# Fitting a nanobody to a mixed helix and strand site on an EthD domain

The site on this EthD domain-containing protein posed two chemical demands. Hydrophobic side chains from strands and helices formed a patch beside an arginine, while a neighboring glycine-rich stretch presented bare backbone between charged residues. A nanobody had to complement both surfaces at once.

Target sequence: MTFILTLLYPKGSKDFDLDYYLNTHMPMVTRAWQNPSDGLRKWQVVKLDPSTGYVTKCILTWDNQESVGKAFGGEDGKKILDDIPNFSETQPERHAGEVVGES

Starting nanobody sequence: EVQLVESGGGLVQPGGSLRLSCAASGFHFEWGIMSWVRQAPGKGLEWIGRIGIFGSTKYNPSLKSLVTISRDNSKNTLYLQMNSLRAEDTATYYCARLYGDSDYYDYWGQGTTVTVSS

Predicted complex (target, then binder):
């Protein structure tokens, strides 16, 4: 069943580096888990109004929940997670669940 | 450098309870699938259970009513709560990190020993 991982980046004292995120970090994610496919179907990055307390949201659509654990628990997971300080002062909050409806 | 350090073992009477801890460092603990495994003296390894990156648990059916696995990601710590302990629960208890979603553990602690004896 389709599984959604949402990463919400809280506002920090330094700006989130969206250009690095889109042009360096997310291509690493694509190479690791999306092309060739290893469970990640797509990602979407949303710029948020900072008045919410968050500046960036990443929505990752996975084949299933097990694919998420496999991805982040593997060799590429360490590399991708270690890269976070290069674009965000803050660690993301994780929200995840199965898709139970869609149009 | 990945390190897993178990603690909380010791001598406990039958019927007692004990909480073991596993302190993790050197990796992104919140993104690791973690397991508890035990080895009784002279016996092979026995899987106790695991906890996923979002807190879901699976247990060895023979131990399910006796154990609870939890994690505190803010403290990088894995826990094993054991209740109604019996002499046969005497063992060395290990925490381990699962590689991906396989049944292969790429990092192990040194273990903490639990002795259940009157």
């Amino acid at each position: 069943m389709t599984f959604i991982l949402t990463l919400l980046y809280p506002k920090g004292s330094k700006d989130f580096d969206l250009d690095y995120y889109l042009n360096t970090h997310m291509p690493m994610v694509t190479r690791a888990w999306q092309n060739p496919s290893d469970g990640l179907r797509k990602w979407q990055v949303v710029k948020l109004d900072p008045s919410t307390g968050y500046v960036t949201k990443c929505i990752l659509t996975w084949d299933n929940q097990e694919s998420v654990g496999k991805a982040f628990g593997g060799e590429d997971g360490k590399k991708i997670l270690d890269d976070i300080p290069n674009f965000s002062e803050t660690q993301p909050e994780r929200h995840a669940g199965e898709v139970v409806g869609e149009s | 450098e990945v390190q897993l350090v178990e603690s909380g073992g010791g001598l406990v009477q039958p019927g007692g309870s004990l909480r073991l801890s596993c302190a993790a460092s050197g990796f992104h603990f919140e993104w690791g699938i973690m397991s508890w495994v035990r080895q009784a003296p002279g016996k092979g390894l026995e899987w106790i259970g695991r906890i996923g990156i979002f807190g879901s648990t699976k247990y060895n059916p023979s131990l399910k009513s006796l154990v609870t696995i939890s994690r505190d990601n803010s403290k990088n710590t894995l826990y094993l709560q054991m209740n109604s302990l019996r002499a046969e629960d005497t063992a060395t208890y290990y925490c381990a990190r699962l590689y991906g979603d396989s049944d292969y553990y790429d990092y192990w602690g040194q273990g903490t020993t639990v002795t259940v004896s009157s």

All structures and outcomes were computed rather than measured, with each effect judged by comparing predicted interfaces. Numbering is sequential along each chain and follows no antibody scheme.

At the start, binder W31 in CDR1 lay against target L5, L7, F72, L81 and R94, binder I53 and F54 in CDR2 met the area around target V68, and CDR3 reached target K70 and G74. Each trial edited the binder, starting from the best design so far.

## 1. H28->N + L98->N

Binder H28 in CDR1 rested on target L81 and hydrogen-bonded to target D82, while binder L98 in CDR3 grazed target G73. Predicted affinity fell, and the pair was discarded.

N28 still touched target L81 but lost the hydrogen bond. New contacts, from binder F54 to target Q65 and from binder Y99 to the target E75 backbone, did not compensate. The shorter asparagine may have fallen short of target D82, although either edit could have caused the decline.

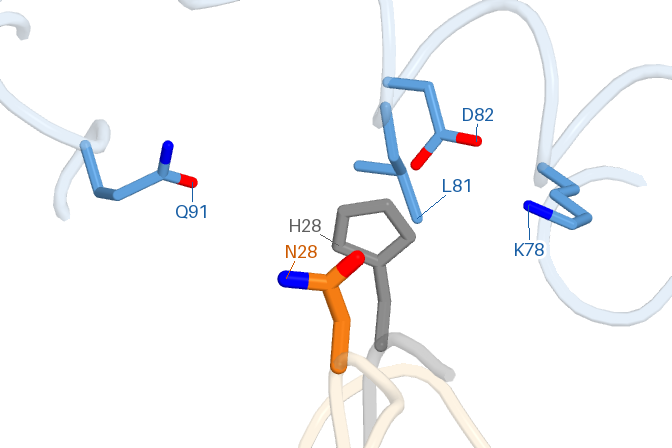
Binder H28->N near target K78, L81 and D82, with the old side chain gray, the new one orange and target residues blue. Throughout, dashed lines are the polar contacts of just the one model drawn; some don't hold up in repeat predictions, and the text doesn't count them.

## 2. E30->D + W31->S

In CDR1, binder E30 lay against target R94 and bonded to it through the backbone. Binder W31 covered target L5, L7, F72, L81 and R94. Computed binding went down sharply, so neither edit was kept.

The nanobody could no longer be placed reliably. A small, polar serine cannot replace the broad hydrophobic face of tryptophan, which made W31->S the likelier cause, though it was not tested alone.

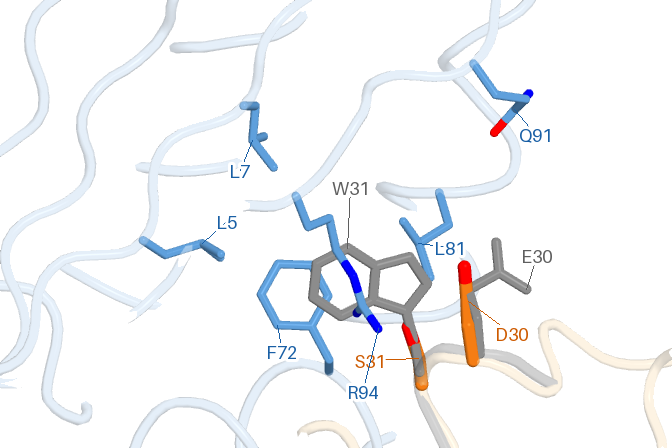
Binder E30->D + W31->S beside target L5, L7, F72, L81 and R94.

## 3. F54->W + L98->Q

Binder F54 in CDR2 sat among target F3, L5, V68, R94 and A96, whereas binder L98 only brushed target G73. The variant scored far below the starting design and was dropped.

Its position on the target was uncertain. The larger indole may have overfilled the space that held the phenyl ring, but a contribution from glutamine could not be excluded.

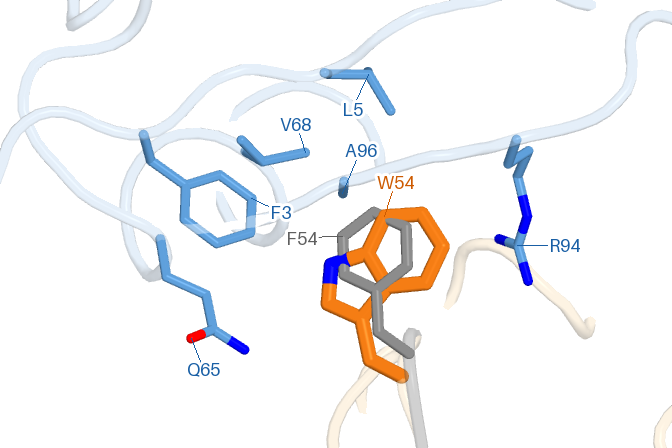
Binder F54->W among target F3, L5, V68, R94 and A96.

## 4. F54->Y

This edit added a hydroxyl to the binder ring that faced target F3, L5, V68, R94 and A96. A large decrease in predicted affinity followed, and phenylalanine stayed.

Again no dependable pose emerged, this time through a single edit. The mostly nonpolar surroundings probably offered the hydroxyl too little room, or no hydrogen-bond partner to repay its removal from water.

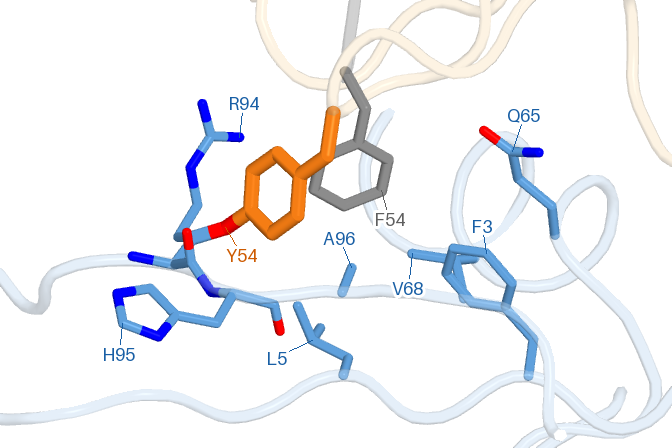
Binder F54->Y among target F3, L5, V68, R94 and A96.

## 5. S56->D

Binder S56 in CDR2 made only glancing contact with target Q65. With aspartate there, predicted affinity rose, and this became the best design so far.

D56 hydrogen-bonded to target Q65, which now also packed against binder F54. A carboxylate readily accepts a hydrogen bond from a glutamine amide, and it may have steadied that side chain beside the ring.

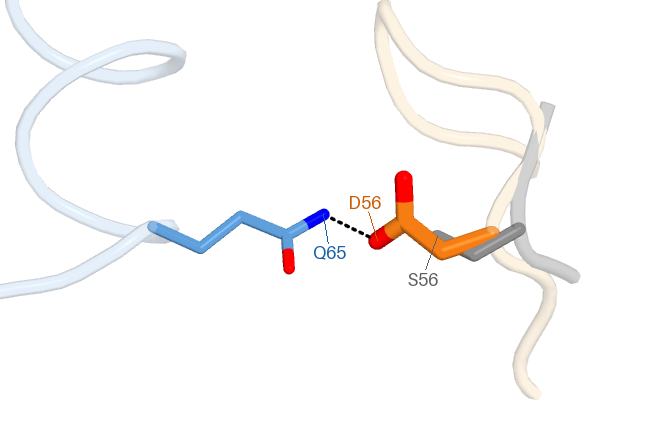
Binder S56->D next to target Q65.

## 6. H28->S + I33->V

Both positions lay in CDR1, where binder H28 engaged target L81 and D82 and binder I33 leaned on target G69. The modelled interface deteriorated, and the edits were set aside.

V33 preserved the contact with target G69, but S28 had no lasting partner. Serine was probably too short to supply histidine's packing and hydrogen bond. This agreed with trial 1, although neither trial isolated position 28.

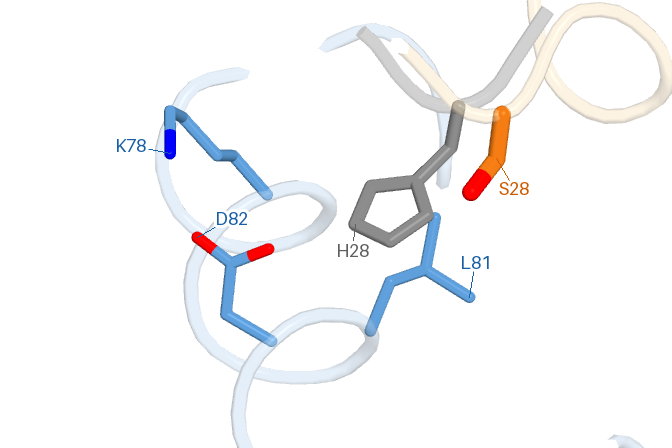
Binder H28->S near target K78, L81 and D82.

## 7. E30->Y

In the best design so far, binder E30 in CDR1 held target R94 through a backbone hydrogen bond. Computed binding went down with tyrosine, so glutamate was retained.

Y30 kept that bond and added packing and another hydrogen bond with target R94, so the contacts did not explain the loss. One possibility was that a negative charge near the arginine was worth more than the added contact.

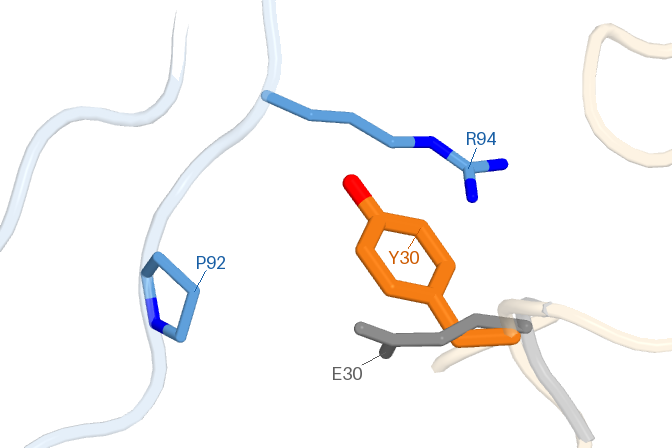
Binder E30->Y beside target P92 and R94.

## 8. Y99->S

The ring of binder Y99 in CDR3 lay on target G74. The serine variant scored above the best design so far and replaced it.

S99 merely skimmed target G73, but binder D101 changed partners, leaving target K70 to pack on target G74 and hydrogen-bond to the target E75 backbone. Removing the ring may have let the loop settle against this exposed backbone, even though it brought D101 near the like charge of target E75.

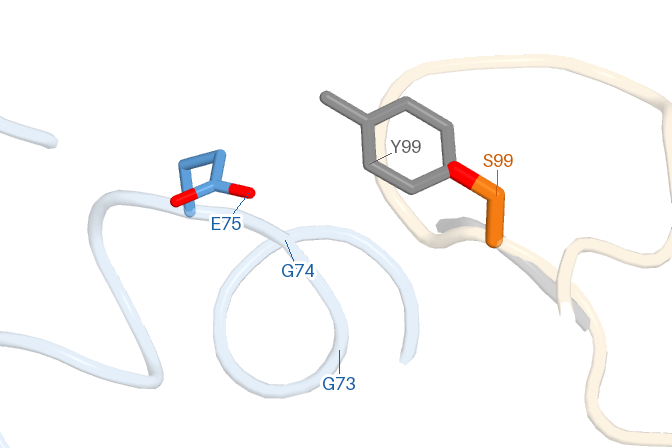
Binder Y99->S alongside target G73, G74 and E75.

## 9. L98->N + S99->Y

In CDR3, binder L98 now had no persistent target contact, and binder S99 lightly touched target G73. Predicted affinity was essentially unchanged, and the pair was not adopted.

N98 stayed off the target, while the restored Y99 packed on target G74 and bonded to the target E75 backbone. Binder D101 gave up those same contacts and returned to target K70. The loop seemed to have exchanged one arrangement for another of similar value.

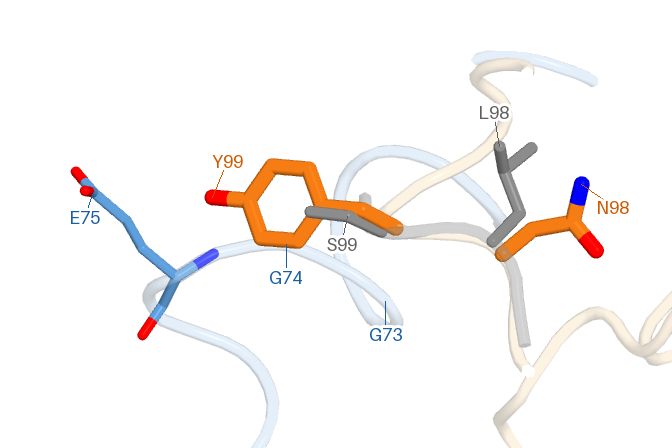
Binder L98->N + S99->Y near target G73, G74 and E75.

## 10. S99->T + G100->D

Binder S99 grazed target G73, and binder G100, also in CDR3, formed a backbone-to-backbone hydrogen bond with it. Predicted affinity fell steeply, and both edits were rejected.

T99 made no stable contact, and D100 only just reached target K70. The bond to target G73 vanished, as did the hold of binder D101 on target G74 and the E75 backbone. Glycine probably allowed a close approach or backbone shape that aspartate could not, though threonine may have shared the blame.

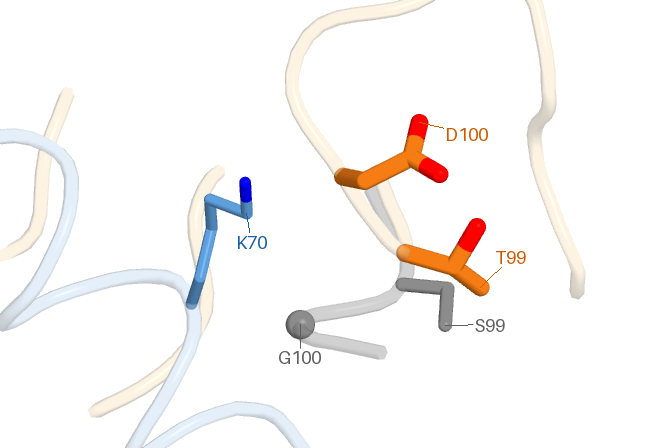
Binder S99->T + G100->D near target K70, with the old binder laid onto the new pose.

## 11. H28->T + G100->A

Binder H28 in CDR1 contacted target L81 and D82, and binder G100 in CDR3 was bonded to the target G73 backbone. The modelled interface deteriorated severely, leaving the best design so far in place.

No trustworthy pose remained. Even a methyl group at position 100 may have disturbed the backbone pairing, but the edits altered separate attachment points and their effects could not be told apart.

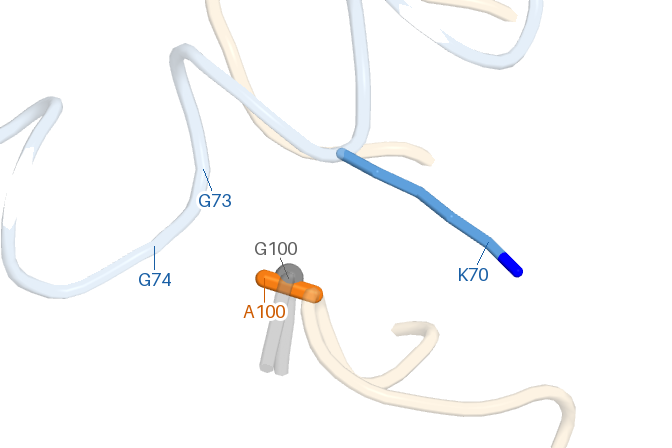
Binder G100->A near target K70, G73 and G74.

## 12. L98->N

Binder L98 in CDR3, which lacked a steady partner on the target, was now edited alone. Predicted affinity decreased, and leucine was kept.

N98 did not engage the target either, yet binder G100 and D101 lost their hydrogen bonds to the target backbone, and D101 left target G74. Leucine may have supported the loop shape behind those contacts. The same edit was tolerated in trial 9, perhaps because binder Y99 supplied another attachment there.

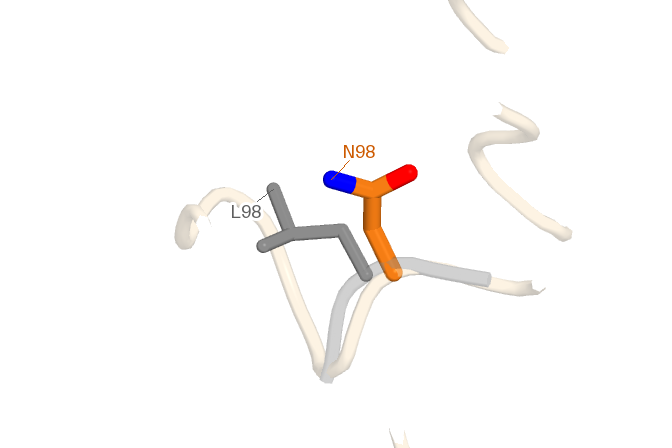
Binder L98->N, with no target residue close enough to be drawn.

## 13. Y105->F

Binder Y105, farther along CDR3, had no consistent contact with the target. The variant scored about level with the best design so far and was not carried forward.

F105 likewise stayed out of the interface, suggesting that the hydroxyl mattered little. Binder D101 was no longer close to the negative charge of target E75, but this brought no evident benefit.

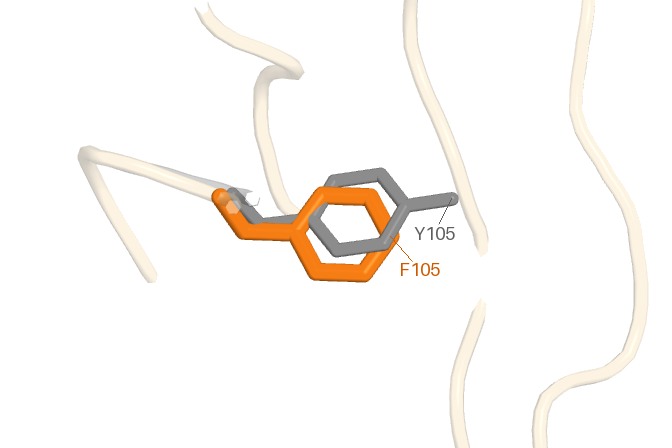
Binder Y105->F, with no target residue near enough to show.

## 14. G32->Y + I33->V

In CDR1, binder G32 had no regular target partner, while binder I33 rested on target G69. Computed binding went up, and both edits entered the best design so far.

Y32 packed on target G73, V33 lost steady contact with the target, and binder E30 regained its packing on target R94. Tyrosine may have covered open surface over the target glycine, or the pair may have adjusted the loop's shape. Neither edit could be credited separately.

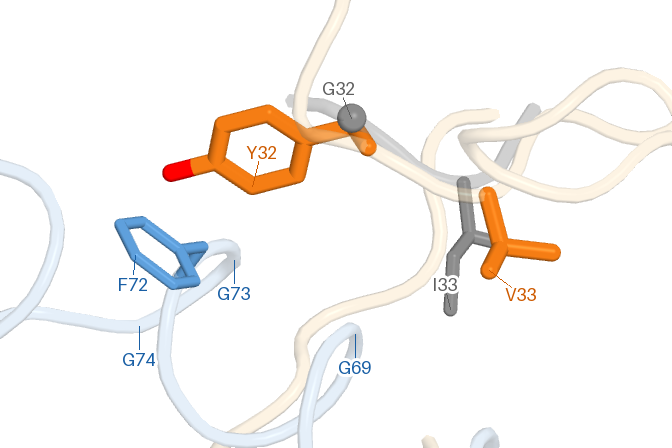
Binder G32->Y + I33->V beside target G69, F72, G73 and G74.

## 15. F54->I

Binder F54 in CDR2 was by now surrounded by target F3, L5, Q65, V68, R94 and A96. Isoleucine produced a large fall in predicted affinity and was discarded.

I54 touched only target F3 and Q65. Hydrophobicity alone appeared insufficient, since the shorter, branched side chain missed much of what the ring had reached. Together with the tyrosine and tryptophan variants, this pointed to a space closely matched to phenylalanine.

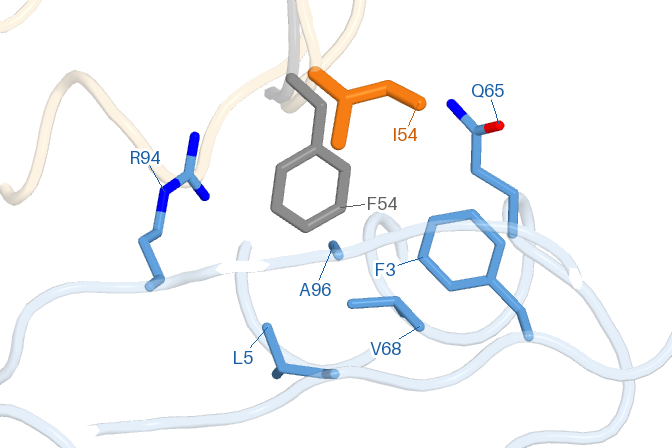
Binder F54->I among target F3, L5, Q65, V68, R94 and A96.

## 16. Y32->N

Binder Y32 in CDR1 lay against target G73. Computed binding held about steady with asparagine, so tyrosine remained.

N32 scarcely reached target G73, and binder E30 stopped packing on target R94. The ring therefore seemed dispensable. The gain in trial 14 may instead have come from replacing a flexible glycine, from V33, or from both.

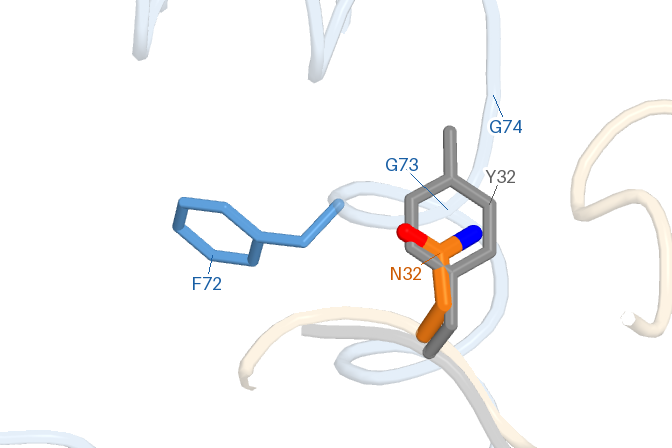
Binder Y32->N beside target F72, G73 and G74.

## The final design and what the target favored

The best design overall came from trial 14 and carried G32->Y + I33->V + S56->D + Y99->S. It scored far above the start, and its interface was predicted with confidence.

Final sequence: EVQLVESGGGLVQPGGSLRLSCAASGFHFEWYVMSWVRQAPGKGLEWIGRIGIFGDTKYNPSLKSLVTISRDNSKNTLYLQMNSLRAEDTATYYCARLSGDSDYYDYWGQGTTVTVSS

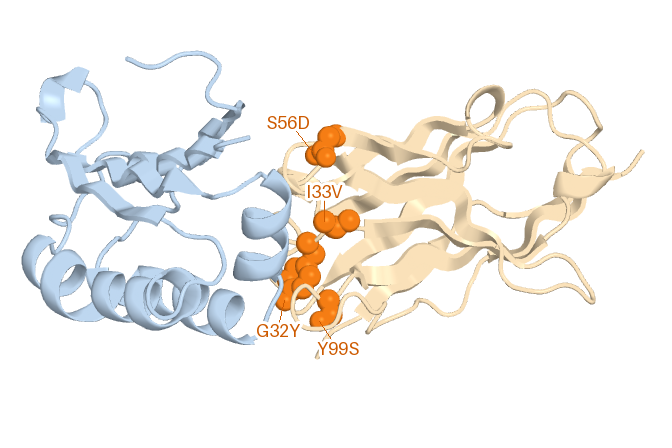
The whole final complex, with the target pale blue, the binder pale orange and side chains that differ from the start as orange spheres.

The predictions favored an aromatic core, with binder W31 over target L5, L7, F72 and L81, and binder F54 among target F3, L5, V68 and A96. Both also met target R94, which binder E30 and I53 held through backbone hydrogen bonds. The case for phenylalanine was the firmest, because it rested on single edits.

Around this core, the favored binder residues were histidine at 28 for target L81 and D82, glutamate at 30 near target R94, and aspartate at 56 for target Q65. In CDR3, leucine at 98, a small serine at 99 and glycine at 100 accompanied hydrogen bonds from binder G100 and D101 to the target backbone, while binder D103 formed a salt bridge with target K70. Binder positions 32 and 105 allowed some variation.

The predictions argued against changing the size or polarity of binder F54, putting tyrosine at 30, or putting asparagine at 98 beside S99. On the less certain evidence of paired edits, they also disfavored shrinking binder W31, replacing H28 or giving position 100 a side chain.